# Nanobody variants against a DUF4440 domain-containing protein

The target is a DUF4440 domain-containing protein from Geodermatophilaceae.

Target sequence: MARSDIDALNQTFEQGLEKGDADMVASVYAPDARLFPPGSDVVEGSAIRDFWQGAIDSGMGGGLETESLEEHGDIAVEQGRYVLRAAGDVVERGKYVVVHRQQPDGTWRFGLDIWNSSDPSASPA

Starting nanobody, numbered sequentially along the chain: EVQLVESGGGVVQPGGSLRLSCAASGFPVRLALLYWYRQAAGIERELIASINPVGRTNYVDSVKGRFTISRDNSENTMYLQMNSLRAEDTGLYYCAKPRSPWDFWLPPPSGEFLVWGQGTLVTVSS

Modelled complex:
Amino acid sequence: MARSDIDALNQTFEQGLEKGDADMVASVYAPDARLFPPGSDVVEGSAIRDFWQGAIDSGMGGGLETESLEEHGDIAVEQGRYVLRAAGDVVERGKYVVVHRQQPDGTWRFGLDIWNSSDPSASPA
Amino acid sequence: EVQLVESGGGVVQPGGSLRLSCAASGFPVRLALLYWYRQAAGIERELIASINPVGRTNYVDSVKGRFTISRDNSENTMYLQMNSLRAEDTGLYYCAKPRSPWDFWLPPPSGEFLVWGQGTLVTVSS
Repeated sequence: MARSDIDALNQTFEQGLEKGDADMVASVYAPDARLFPPGSDVVEGSAIRDFWQGAIDSGMGGGLETESLEEHGDIAVEQGRYVLRAAGDVVERGKYVVVHRQQPDGTWRFGLDIWNSSDPSASPA
Repeated sequence: EVQLVESGGGVVQPGGSLRLSCAASGFPVRLALLYWYRQAAGIERELIASINPVGRTNYVDSVKGRFTISRDNSENTMYLQMNSLRAEDTGLYYCAKPRSPWDFWLPPPSGEFLVWGQGTLVTVSS
């Protein structure tokens, strides 16, 4: 089942962040993956690793919680929620969608990763 | 509203020192990634220094050891101490921050995703 494989992939992502290991975080992404972060253009290729290295180096942390996962053949759509912290203080709460893609070897990878704030329209002070 | 205002620019001789200030309003500097850029005539703005929420700093090689970025959270102000100034340090100096807490430097996003100050002019001449 894709569920258990995707849970393991998410654990790898979380452990990479916990350890401050941007290569481990980047390893969960497919080679042609794309991030769609708020306030910037699409992030792809080697810039994905640099993005998460920047987050790690900036003291960003938080928590993620999966709310649903829908499997459709070699694609699985995950929706979840997050809290973003900077230097320990909450700076944003939001939600995400990740489209997972099954690779030729049967493993799963993050393919498209989009998220945005659920906070009221004004940015947190 | 988010604003950044630079000050402290001026004319100095080679080997001299200046301290630039970047007064921030609308957000606490302690929670932000902050940048110093400079722009020589006819050249694109270049990132020269940064400081992040945990106090980690980075510098480009051309200023490392001569420039020091710092911040005073109680004054909500970032500083750039510039020592051993050279003619090639002449230019407009800007402070900047990302519009989004998700926008981490290296490489910084295009300028449209940053909030900029107006700039302060530093002239190093003999």

Every structure and every effect on binding here comes from a prediction and its scoring of the interface, not from measurement.

## 1. S100R+D103L

This CDR3 pair is far inferior by the score to the starting design, our first baseline. The binder's S100 and D103 only graze target P38 and G39, yet the candidate cannot be placed with confidence. Such light contacts do not explain the drop; added bulk or altered charge may disturb the loop.

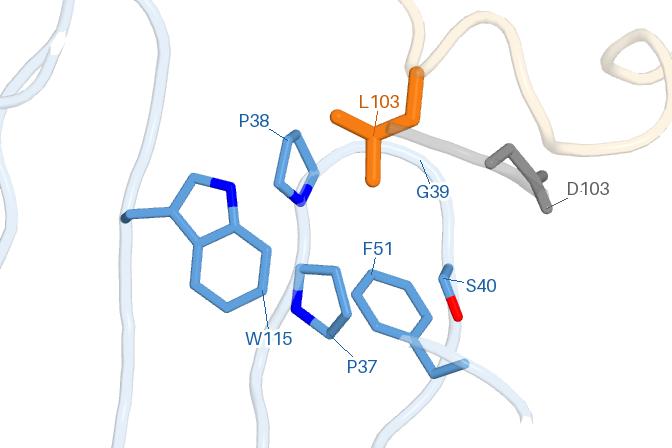
D103L near target P38, G39 and S40, with the old side chain gray, the new one orange and target residues blue. Dashes in these pictures mark polar contacts in a single prediction; a bond that most other predictions lack is treated as absent in the text.

## 2. W102V+F104M

Swapping both CDR3 aromatics gives a far inferior score. In the baseline, W102 nestles among target P38, F51, W52, Y82, L84 and W115 and hydrogen-bonds to E92, while F104 lies against the target helix at F51, G54, A55 and S58. The candidate has no reliable pose. The rings probably anchor the interface, though their shares cannot be separated here.

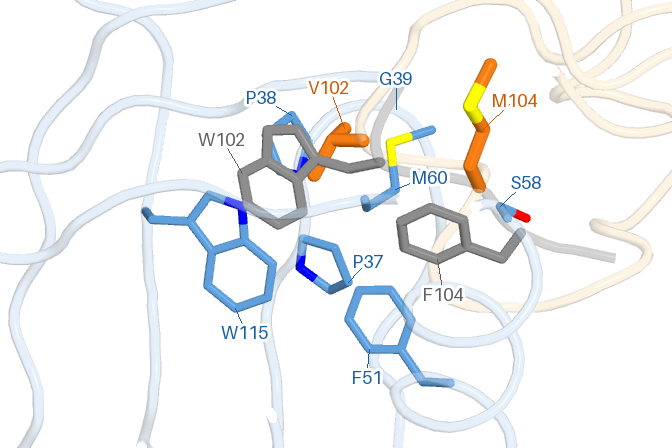
W102V+F104M laid onto the earlier pose, near target P38, F51, S58 and W115.

## 3. S100Y+F104A

By the score, S100Y+F104A is inferior. No dependable pose emerges, so the new contacts are unknown. Alanine is presumably too short to cover the target helix as F104 does, but the tyrosine, replacing a serine beside target P38, could also contribute.

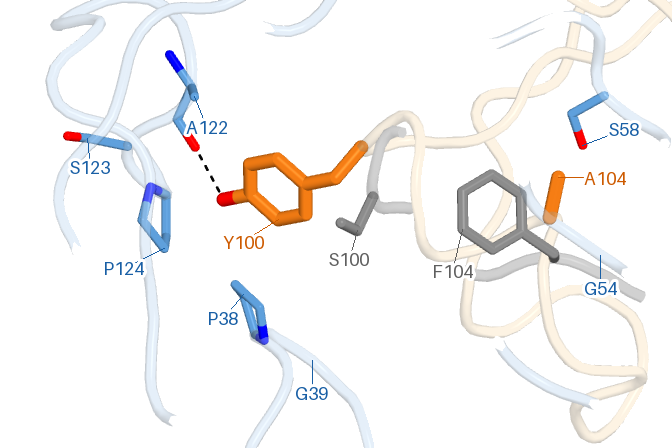
S100Y+F104A with target P38, G39, G54 and S58.

## 4. L31S+L106N

This candidate is superior by the score and becomes the baseline. In CDR1, L31 rests on target D89 and V91; serine instead touches A86 and D89 and hydrogen-bonds to the aspartate, a natural partner for a hydroxyl. At CDR3 position 106, neither residue has a steady target contact. The new bond is a tempting explanation, but either swap could be responsible.

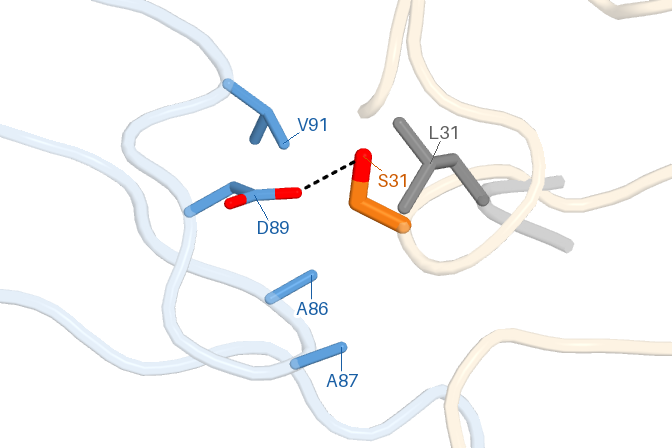
L31S beside target A86, D89 and V91.

## 5. S31Y

S31Y scores as inferior to the new baseline. Tyrosine keeps the contacts with target A86 and D89, hydrogen bond included, and reaches V91. Some contacts form elsewhere, but binder P53 leaves target A86, and binder P101 leaves L84 and E92. The large ring may be accommodated at the expense of neighbouring loops.

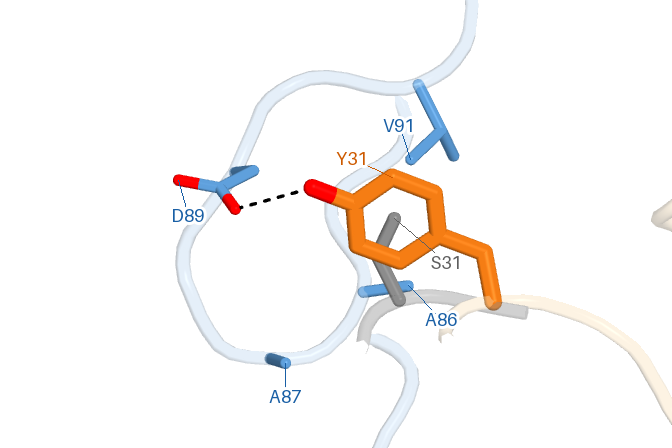
S31Y against target A86, D89 and V91.

## 6. V54N+F104N

The two asparagines make an inferior candidate by the score. In CDR2, V54 only skims target D57, S58 and G59, whereas N54 bonds to the D57 backbone and meets G59. N104, however, keeps none of the phenylalanine's helix contacts. Losing that hydrophobic cover probably outweighs the new bond.

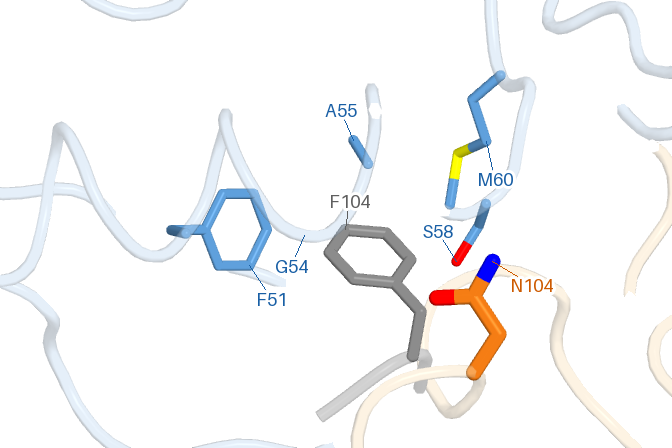
F104N with target F51, G54, A55 and S58.

## 7. P107V

P107V is superior by the score and is carried forward. Neither side chain steadily touches the target, so the effect looks indirect. Binder W102 and F104 now reach target M60, F104 gives up target S58, and binder N106 hydrogen-bonds to the backbone of target G39. Removing proline's backbone constraint may let CDR3 settle more favorably.

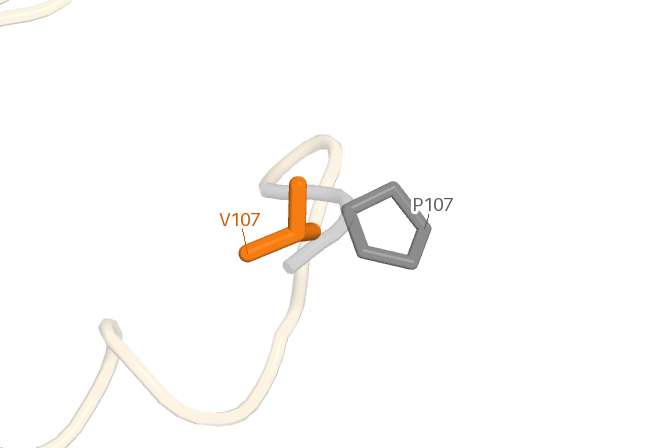
P107V, with no target residue close enough to draw.

## 8. R30H+F104L

The score puts this pair far inferior to the baseline. In CDR1, R30's salt bridge to target D89 becomes a histidine hydrogen bond, and binder S31 loses its own bond to D89. Where F104 covers target F51, G54, A55 and M60, leucine merely brushes S58 and M60. Both the charge pairing and the flat ring may matter.

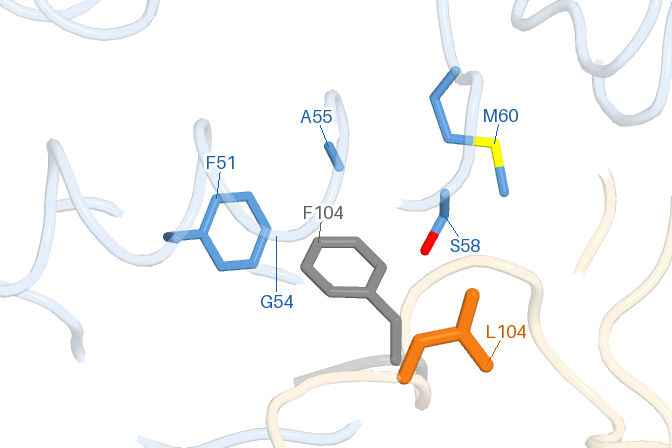
F104L near target F51, A55, S58 and M60.

## 9. V54D+R99L

V54D+R99L comes out inferior by the score. Aspartate, like valine, hardly touches target D57 and G59, while L99 in CDR3 grazes target A122 where arginine has no steady partner. The contacts explain little, but both swaps make the binder more negative, which may suit this acidic target poorly.

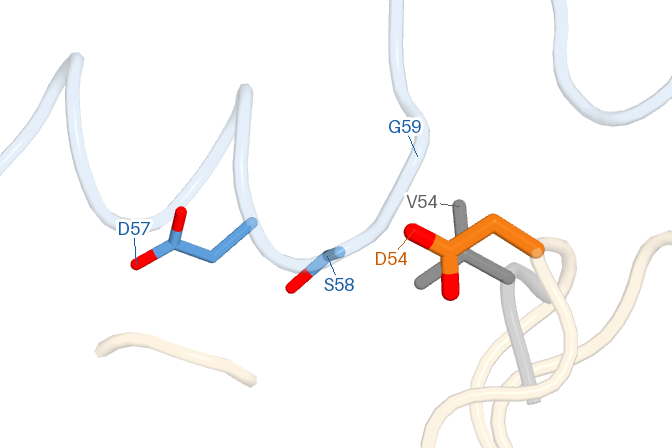
V54D beside target D57, S58 and G59.

## 10. R30I+P101Y

This candidate is far inferior by the score. No trustworthy pose is found. Isoleucine cannot reproduce R30's salt bridge with target D89, and tyrosine may not fit where the compact P101 of CDR3 meets target L84, V91 and E92. Replacing that proline could also unsettle the binder's adjacent W102.

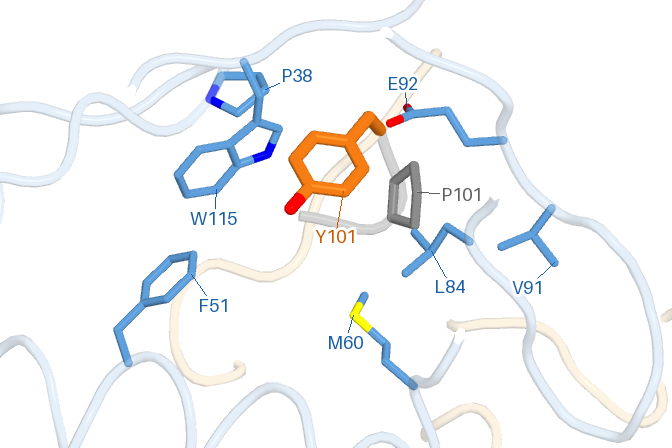
P101Y laid onto the earlier pose, near target L84, V91 and E92.

## 11. F104M+W105Y

With F104M+W105Y the score is essentially level, and the baseline stays. Methionine lies against target A55, S58 and M60, giving up F51 and G54. Binder W105 rests on target V43, D50 and F51; tyrosine instead covers F51 and G54 and bonds to the backbone of F51 and A55. The pair seems to cover the helix comparably in a different arrangement.

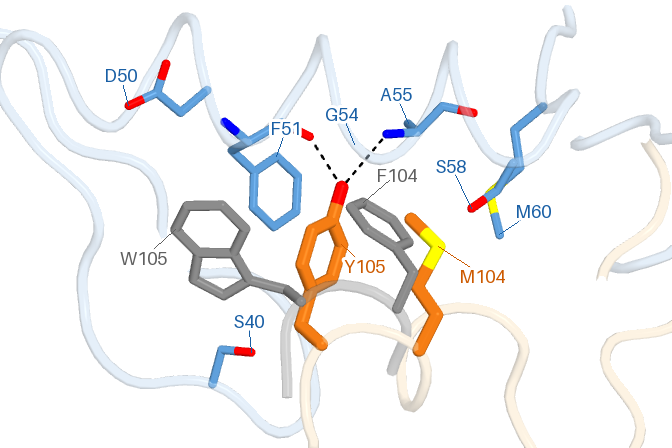
F104M+W105Y along target D50, F51, G54, A55 and M60.

## 12. S31L+V54L

This pair proves superior by the score, and both swaps enter the baseline. L31, the starting residue, trades the hydrogen bond to target D89 for packing across A86, D89 and V91. L54 settles on target G59, which valine only skims. Binder L33 and N52 gain contacts with target S58 and G59 respectively, although binder R56 loses its salt bridge to D57 and P101 loses some packing. A closer fit of CDR1 and CDR2 plausibly outweighs those losses.

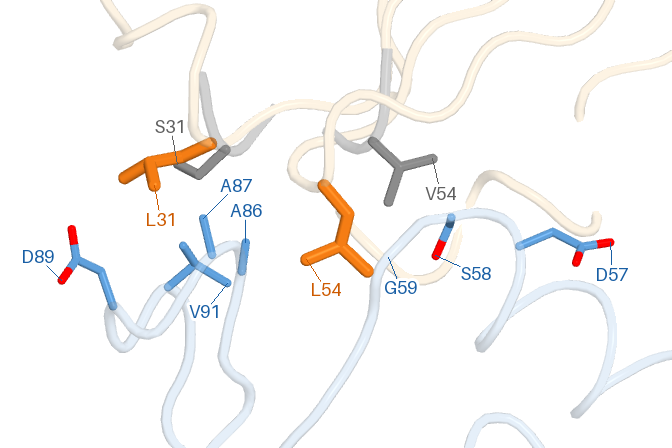
S31L+V54L with target S58, G59, A86, D89 and V91.

## 13. L54K+W105G

By the score, L54K+W105G is far inferior. Lysine keeps target G59 and adds S58, but glycine abandons the tryptophan's patch on target V43, D50 and F51. The pose shifts: binder R56 regains its salt bridge, while L31 comes away from target D89 and V91. A missing ring and a floppier CDR3 are likely causes, though the lysine is not tested alone.

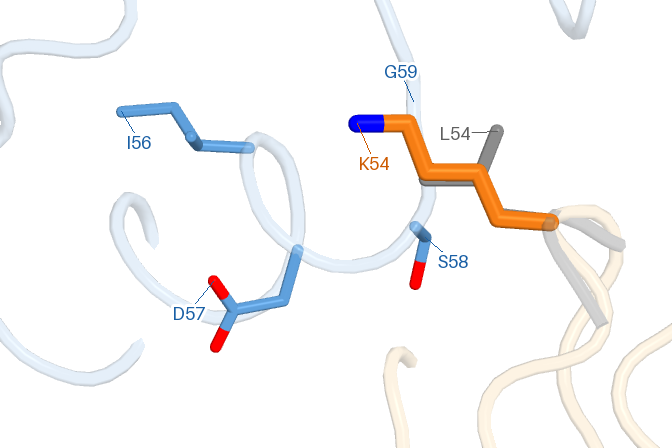
L54K near target D57, S58 and G59, with the old binder laid onto the new pose.

## 14. N106L

Returning position 106 to leucine is far inferior by the score. N106 hydrogen-bonds to the backbone of target G39, whereas leucine, with no polar side-chain group, finds no steady contact. This single swap shows that the asparagine matters in the present baseline, probably through that bond. It may also have helped in candidate 4, although the bond is not seen there.

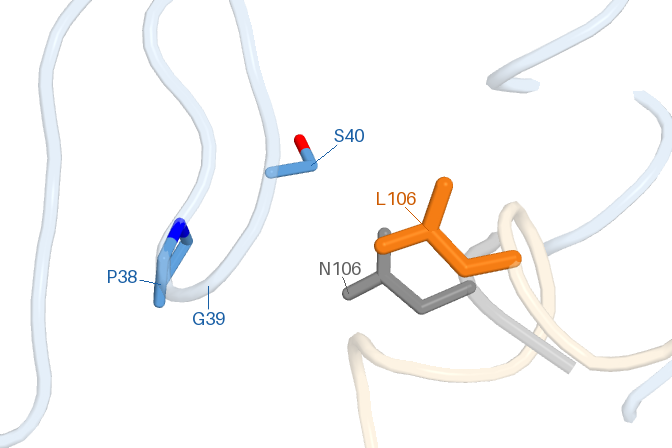
N106L beside target P38, G39 and S40.

## 15. L54N

L54N leaves the score about unchanged, so leucine is kept. Packing against target G59 gives way to glancing contact with G59 and A87 at no evident cost. That suggests binder position 54 need not be hydrophobic.

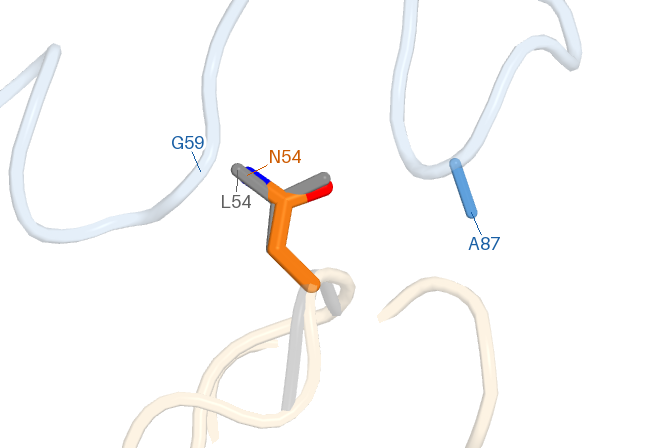
L54N near target G59 and A87.

## 16. L31F+L33F

Two phenylalanines in CDR1 score as far inferior. They keep the leucines' target partners: A86, D89 and V91 for position 31, and S58 for position 33. Nearby, binder P53 and L54 gain target S58, but binder N52 loses S58 and G59, and P53 loses A86. The rings may be crowding CDR2 out of position.

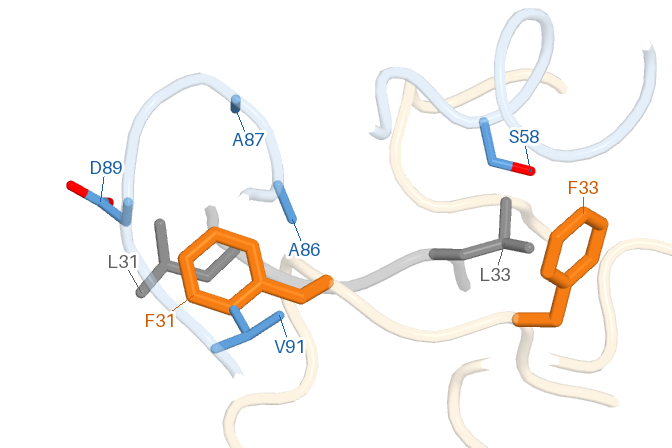
L31F+L33F against target S58, A86, D89 and V91.

## 17. L31I+L54R

This candidate is inferior by the score. Isoleucine retains target A86, D89 and V91, and arginine retains G59. Binder R30 even adds a bond to the backbone of target A87, and R56 recovers its salt bridge to target D57. The contacts do not account for the decline.

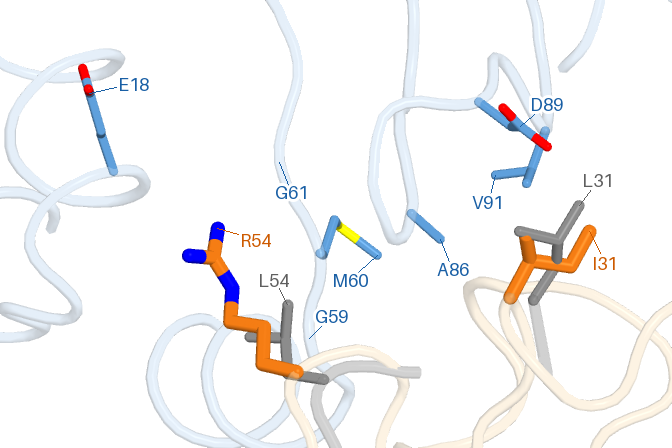
L31I+L54R with target G59, A86, D89 and V91.

## The best design and what the target favors

The best design is candidate 12, far superior to the start by the score and with a confidently predicted interface. Its net swaps are V54L+L106N+P107V.

Final sequence: EVQLVESGGGVVQPGGSLRLSCAASGFPVRLALLYWYRQAAGIERELIASINPLGRTNYVDSVKGRFTISRDNSENTMYLQMNSLRAEDTGLYYCAKPRSPWDFWNVPPSGEFLVWGQGTLVTVSS

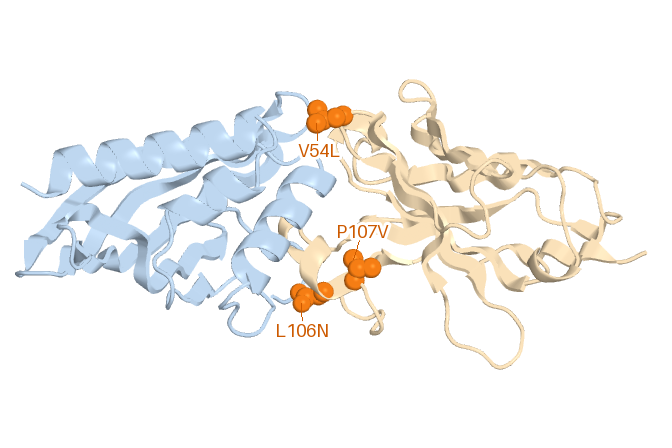
The final complex, target pale blue and binder pale orange, with side chains that differ from the start as orange spheres.

The predictions favor a CDR3 that brings large hydrophobic side chains to the target. Binder W102 sits in the largely aromatic cluster around target F51, W52, Y82 and W115 and bonds to E92, with binder P101 alongside on target L84. Binder F104 and W105 cover the helix, where methionine and tyrosine together do about as well. Further along the loop, single swaps support asparagine at 106, facing the target's G39 backbone, and valine over proline at 107.

In CDR1, the favored arrangement has R30 paired with target D89 and leucines at 31 and 33. In CDR2, N52 bonds to the backbone of target D57, position 54 accepts leucine or asparagine, and the R56 salt bridge appears dispensable.

The predictions disfavor markedly smaller side chains at binder positions 102, 104 and 105, aromatic rings at 31, charges at 54 and leucine at 106. Apart from S31Y and N106L, these warnings rest on paired swaps, so the blame on any one position remains an inference.